The target is chorismate mutase from Actinomycetes: MSHQATTEAAPTVSNPPLPDLTALRHEIDHLDAEILRLVQRRTAVSQAIGRARRAAGGPRVVHGREMAVLERYRSLGPEGRELAMLLLRLGRGRLGH

The starting minibinder is: NKKEEILDYGSYEDFNFEKIELSDFIYVLKKLIESKDLSKYNPKLQEYFLLLYELYVEFLEEYGEEDFTEEELELIRLLIEFKKKVSQ

In silico complex, binder last:
């Protein structure tokens, strides 16, 4: 209703309309769904790579690749490093393989 | 050879660290630990090893010591020593 309250010749030029919170919350819900999907896919791909590497007799961890991921997320500041570490932990899997 | 290039250039951005052997990292880290004056090295080298410390702490928490080679365990021990030195 904020943009359609009046269609008179006097536009509300002094104040932009407030964001539609419902629409913004729906957009956040969509963004969260996409983020989750991408994280799940990244996790699956990373774990598949790790399994293939272990099956071929390779190392459990390739620290150079892990450092590259940390560097990629540096632009998000300290929270970005924490996020990258969580993504790396998810990708390595727990309990062994 | 690579170990001396790392020390001489003083910038990890000039090297492909993915190609560096663990033994070269161990050598360089021992030199940094032994140094009486870290300011003669590029500060990005110290930043790199501190990030590597954080990464290997995560590895230890996840895998335990029995999952690492002797060379990896030596690297981890030196990283802990270096962190202690620069935190003084």
């Amino acid at each position: 209703m904020s943009h359609q309250a009046t269609t008179e010749a006097a536009p509300t030029v002094s104040n932009p309309p407030l964001p539609d919170l419902t629409a913004l919350r729906h957009e956040i819900d969509h963004l969260d769904a996409e983020i989750l999907r991408l994280v799940q896919r990244r996790t699956a791909v990373s774990q598949a790579i790790g399994r293939a590497r272990r099956a071929a007799g390779g190392p459990r961890v390739v620290h150079g690749r892990e450092m590259a991921v940390l560097e990629r997320y540096r632009s998000l500041g300290p929270e970005g490093r924490e996020l990258a570490m969580l993504l790396l932990r998810l990708g390595r899997g727990r309990l062994g393989h | 050879n690579k170990k001396e290039e790392i020390l001489d250039y003083g910038s990890y951005e000039d090297f492909n660290f993915e190609k560096i052997e663990l033994s070269d990292f161990i050598y360089v880290l021992k030199k940094l630990i032994e140094s009486k004056d870290l300011s003669k090295y590029n500060p990005k080298l110290q930043e790199y090893f501190l990030l590597l410390y954080e990464l290997y702490v995560e590895f230890l928490e996840e895998y335990g010591e029995e999952d690492f080679t002797e060379e990896e365990l030596e690297l981890i021990r030196l990283l802990i020593e270096f962190k202690k030195k620069v935190s003084q």

Every structure and binding effect described here is computed rather than measured.

Is changing the binder's aspartate 67 to glutamate an upgrade or a downgrade? Neither; the prediction is a sideways move. Both acids form a salt bridge from this loop to the target's Arg60, so the extra length seems to add little. A few contacts shift elsewhere, and the starting design stays.

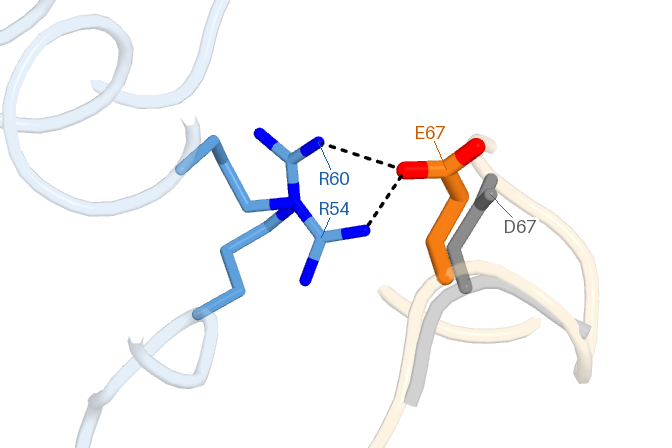
Aspartate 67 to glutamate near target Arg54 and Arg60, with the old binder overlaid on the new pose, the old side chain gray, the new one orange and target residues blue. Only one of the repeated predictions is pictured each time, with dashes for its possible hydrogen bonds; the description keeps to bonds found in a majority of the models.

Does glutamate 62 to alanine help or hurt? Neither, by prediction. This glutamate, in the binder's third helix, pairs with target Arg92. Alanine cannot, which suggests the salt bridge is dispensable, although the candidate's placement on the target is uncertain.

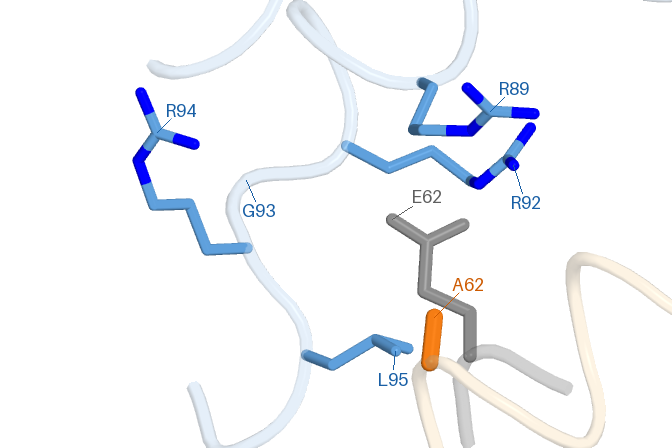
Glutamate 62 to alanine, with target Arg89, Arg92 and Arg94.

Would tyrosine 63 to phenylalanine hold the target more firmly? No, about as firmly in the model. Either ring rests against target Arg60 and Val61 from the third helix, so the hydroxyl appears to matter little.

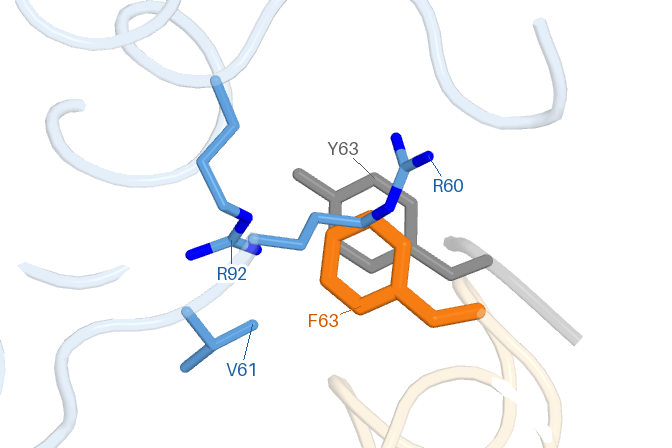
Tyrosine 63 to phenylalanine, with target Arg60, Val61 and Arg92.

Does glutamate 62 to lysine make a better binder? No, the two are predicted to be on par. A positive charge replaces the partner of target Arg92 at no evident cost, again suggesting that this pairing is optional. The lysine's own contacts cannot be assigned reliably.

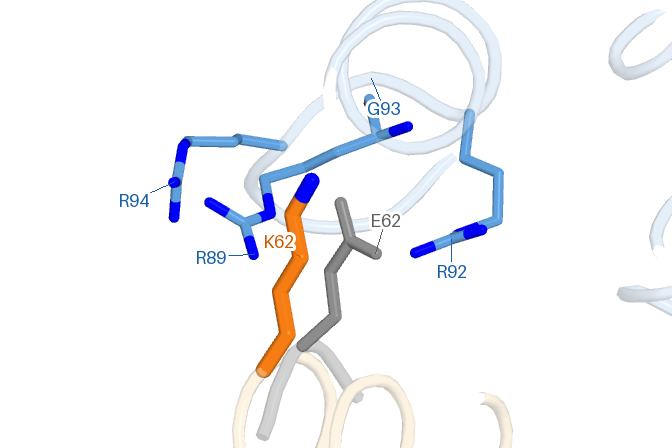
Glutamate 62 to lysine, overlaid on the earlier pose near target Arg89, Arg92 and Arg94.

Would glutamate 18 to leucine, phenylalanine 59 to glycine and tyrosine 63 to phenylalanine be worth keeping together? No, predicted binding declines. Beforehand, the binder's loop residue Glu18 only grazes the target, while its Phe59 lies against target Val61, Glu66 and Arg92. Glycine removes that ring and can loosen a helix, and the edit at 63 is harmless alone. Suspicion therefore falls on position 59, but this candidate neither isolates it nor yields a trustworthy structure.

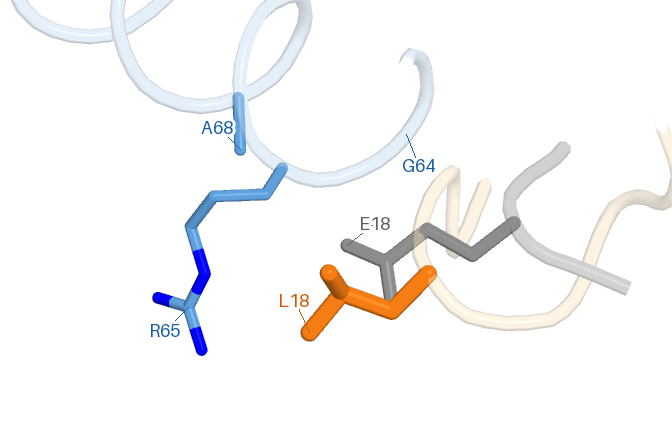
Glutamate 18 to leucine, with target Gly64, Arg65 and Ala68.

Is leucine 55 to lysine a step up or a step down? A predicted step down. The leucine reaches from the third helix to target Glu66 and Met67. Lysine might seem a natural partner for that glutamate, but no dependable binding arrangement emerges. Partly burying a charge may cost more than any pairing returns.

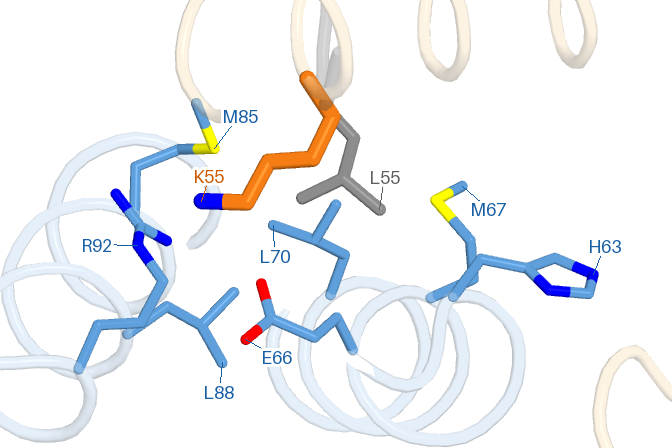
Leucine 55 to lysine, with target residues including Glu66, Met67 and Leu88.

Does tyrosine 56 to asparagine help or hurt? It helps greatly in the prediction, giving the best design so far. The tyrosine, in the third helix, touches and hydrogen-bonds to target His63. Asparagine keeps both interactions and adds a hydrogen bond to target Arg92.

The whole binder also shifts: its Phe17 meets target Ala68, and its Phe25 meets Gly64 and Met67. Meanwhile its Leu55 leaves target Glu66 and Met67, and its Phe59 leaves Glu66. The smaller polar side chain plausibly lets the binder settle into a better fit.

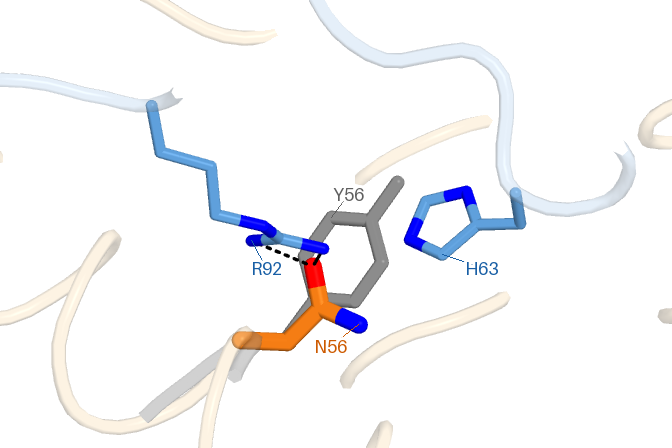
Tyrosine 56 to asparagine, with target His63 and Arg92 and the old binder overlaid on the new pose.

With Asn56 carried forward, does leucine 51 to glutamate tighten the hold? No, the modelled hold is weaker. Both side chains reach from the third helix to target Leu70, Arg81 and Met85, and glutamate adds salt bridges to Arg74 and Arg81. However, the binder's Glu47 loses its own bridge to Arg81. That trade, along with a charge beside two oily residues, may outweigh the new pairings.

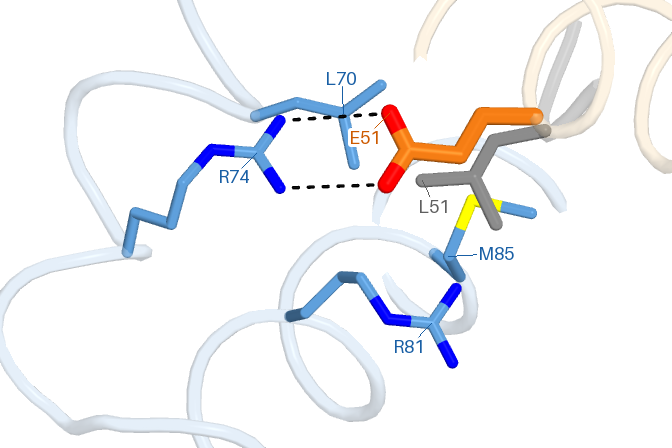
Leucine 51 to glutamate, with target Leu70, Arg74, Arg81 and Met85.

Does asparagine 56 to threonine give a better binder than the best design so far? No, a far poorer one is predicted. Asparagine hydrogen-bonds to target His63 and Arg92, whereas the threonine candidate cannot be placed reliably. Being small and polar is apparently not enough: threonine lacks the amide's reach, and its branching near the backbone may suit this helix poorly.

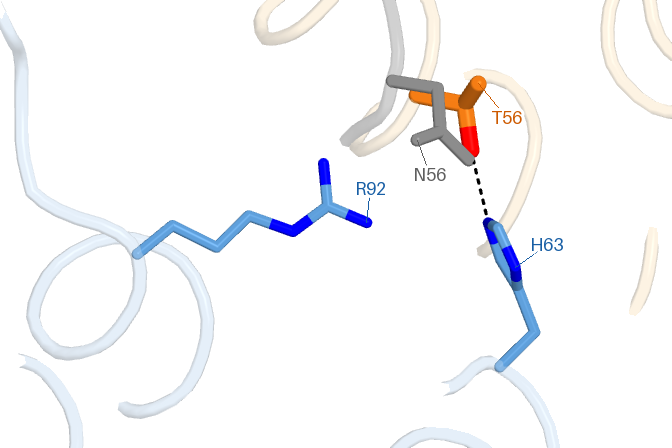
Asparagine 56 to threonine, with target His63 and Arg92.

Should we keep the combination of phenylalanine 49 to methionine, leucine 52 to arginine and leucine 55 to histidine? No, computed binding falls sharply. In the binder's third helix, Phe49 touches target Met67, Leu52 touches His63 and Met67, and Leu55 now lies against Met85, Leu88 and Arg92. Polar replacements for the leucines probably disrupt this oily face, but the new contacts are uncertain and no single edit can be blamed.

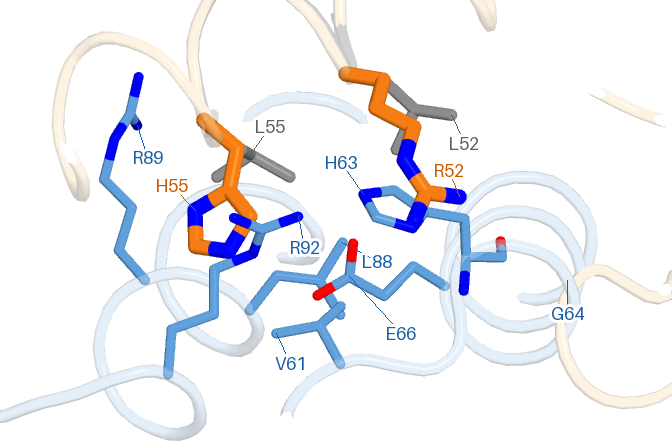
Leucine 55 to histidine and leucine 52 to arginine, overlaid on the earlier pose near target His63, Glu66, Leu88 and Arg92.

Is leucine 75 to tyrosine an upgrade or a downgrade? A predicted upgrade, and it joins the best design so far. From the fourth helix, leucine reaches only target His63, while the larger ring spans Val61 too. The binder's Ile20 and Leu22 also gain backbone hydrogen bonds to His63. Some contacts lapse elsewhere, but the fuller enclosure of this histidine may explain the gain.

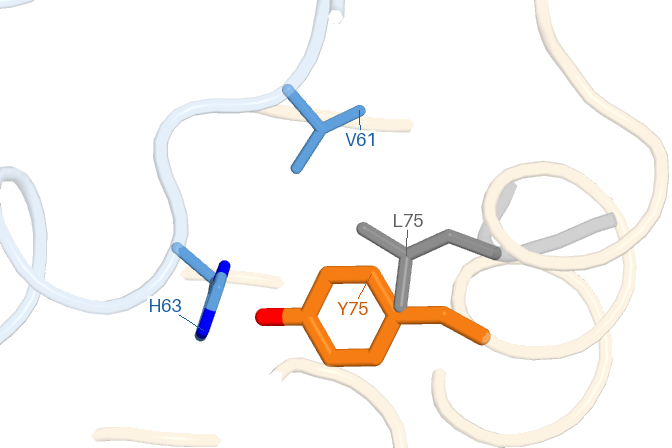
Leucine 75 to tyrosine, with target Val61 and His63.

Taken together, do lysine 44 to asparagine, tyrosine 53 to alanine and aspartate 67 to glutamate help or hurt? They help predicted binding, and all three are carried forward. In the third helix, Asn44 keeps contact with target Arg74 without lysine's like charge, while position 53 has no consistent target contact before or after. The binder's Glu67 retains a backbone hydrogen bond to target Arg60 and adds a salt bridge. Better charge matching is a reasonable inference, but the credit belongs to the group; the edit at 67 made little difference alone in the starting design.

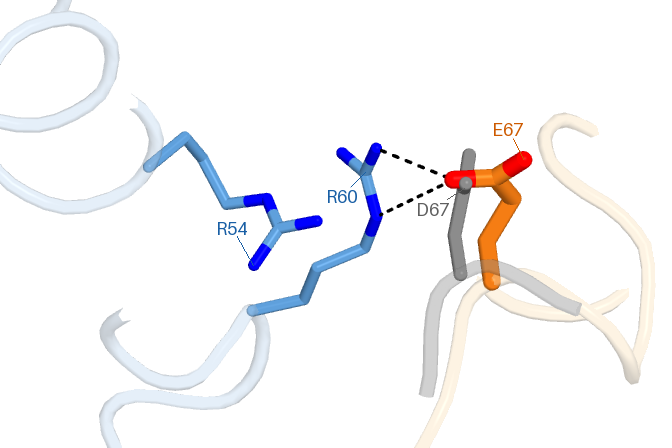
Aspartate 67 to glutamate, with target Arg54 and Arg60.

Does glutamate 72 to arginine leave the target bound more firmly? No, far less firmly, according to the prediction. This fourth-helix glutamate nestles against target Pro59 and Val61 and hydrogen-bonds to the backbone of Arg60 and Val61. Arginine finds a salt bridge with target Glu66, but cannot accept hydrogen bonds from backbone amides as a carboxylate does. Losing that anchor on the target's loop is the likely cost.

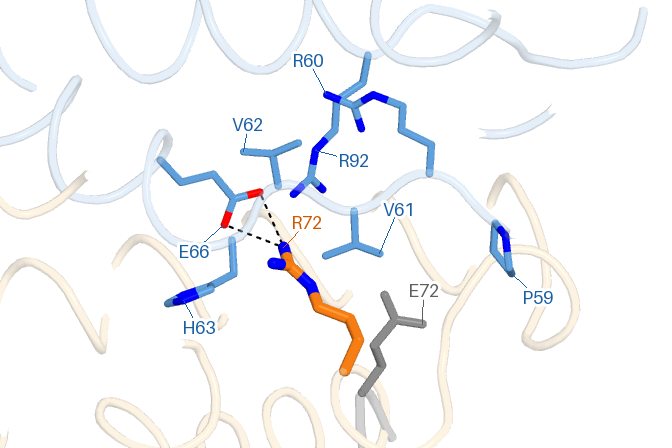
Glutamate 72 to arginine, with target residues including Pro59, Arg60, Val61 and Glu66.

Is the glutamate 62 to aspartate candidate the better binder? No, it is modelled as level with the best design so far. The glutamate now leans on target Arg94, and the shorter aspartate only brushes Arg94 and Leu95. As with alanine and lysine, little seems to depend on this side chain.

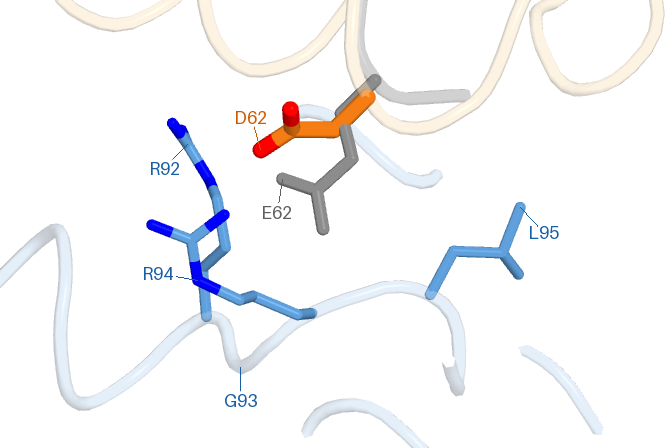
Glutamate 62 to aspartate, with target Arg92, Arg94 and Leu95.

Would tyrosine 9 to asparagine be worth adopting? Not especially; expected binding barely changes. Neither residue makes lasting contact with the target from this binder loop.

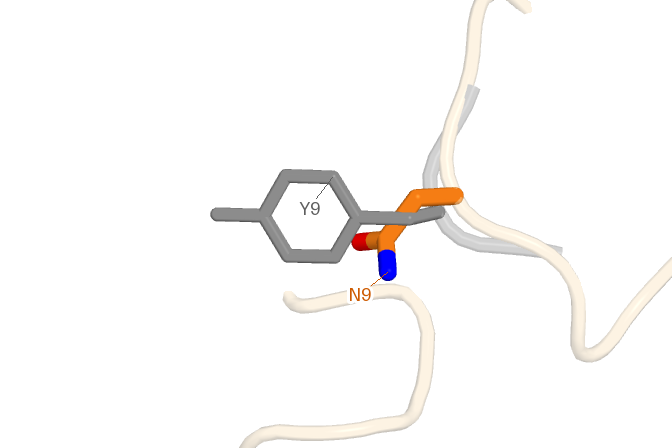
Tyrosine 9 to asparagine, with no target residue near enough to draw.

Is asparagine 44 to tyrosine a gain or a loss? Neither, as computed. Both side chains sit against target Arg74, and the larger ring finds no additional partner, so Asn44 stays.

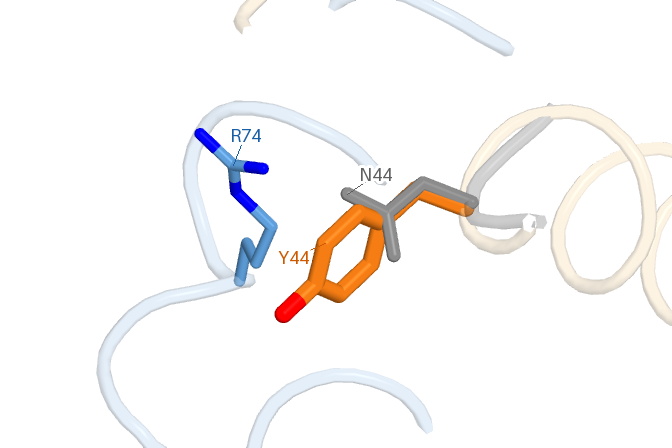
Asparagine 44 to tyrosine, with target Arg74.

Does glutamate 21 to arginine help or hurt? Neither; predicted binding is much the same. This binder loop position only skims target His63 with either side chain, which probably explains why reversing its charge matters so little.

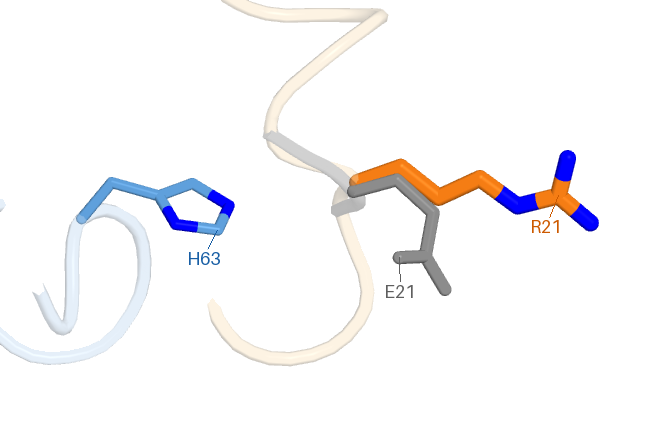
Glutamate 21 to arginine, with target His63.

The best design overall carries lysine 44 to asparagine, tyrosine 53 to alanine, tyrosine 56 to asparagine, aspartate 67 to glutamate and leucine 75 to tyrosine. It is predicted to bind far better than the start, with a confidently modelled interface.

Its sequence is: NKKEEILDYGSYEDFNFEKIELSDFIYVLKKLIESKDLSKYNPNLQEYFLLLAELNVEFLEEYGEEEFTEEELEYIRLLIEFKKKVSQ

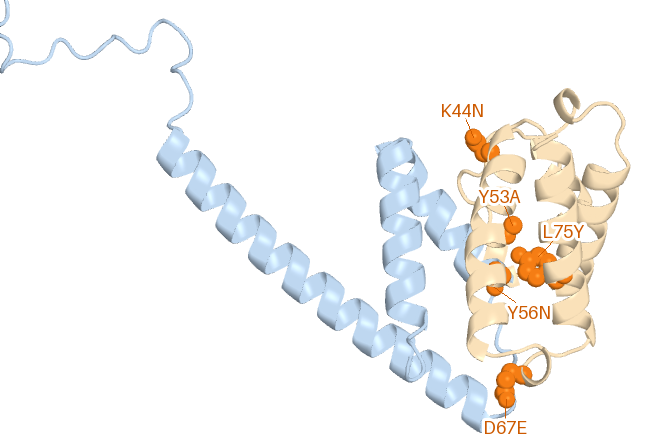
The whole final complex, with the target pale blue, the binder pale orange and side chains that differ from the start as orange spheres.

So what does this target want from a binder? The predictions favor a hydrophobic face over the target's Met67, Leu70, Met85 and Leu88, supplied by the binder's Phe17, Phe25, Tyr48, Phe49, Leu51, Leu52 and Leu55. At binder position 56 they strongly favor asparagine, which in the final model hydrogen-bonds to target Glu66 instead of its earlier partners. Along the target's stretch from Pro59 to His63, they favor the binder's Glu72 for backbone hydrogen bonds and its Tyr75 to cover Val61 and His63. A neutral residue at binder position 44 and glutamate at 67 suit the nearby target arginines, though their benefit appears only within a combined edit.

The predictions argue against a charge at binder positions 51 or 55, tyrosine or threonine at 56, and arginine at 72, and, less certainly, against arginine at 52 or glycine at 59. Positions 9, 21, 62 and 63 tolerate the edits tried. As positions 51 and 72 suggest, a new salt bridge is a poor predicted trade when it costs a well-placed hydrophobic side chain or hydrogen bonds to the target's backbone.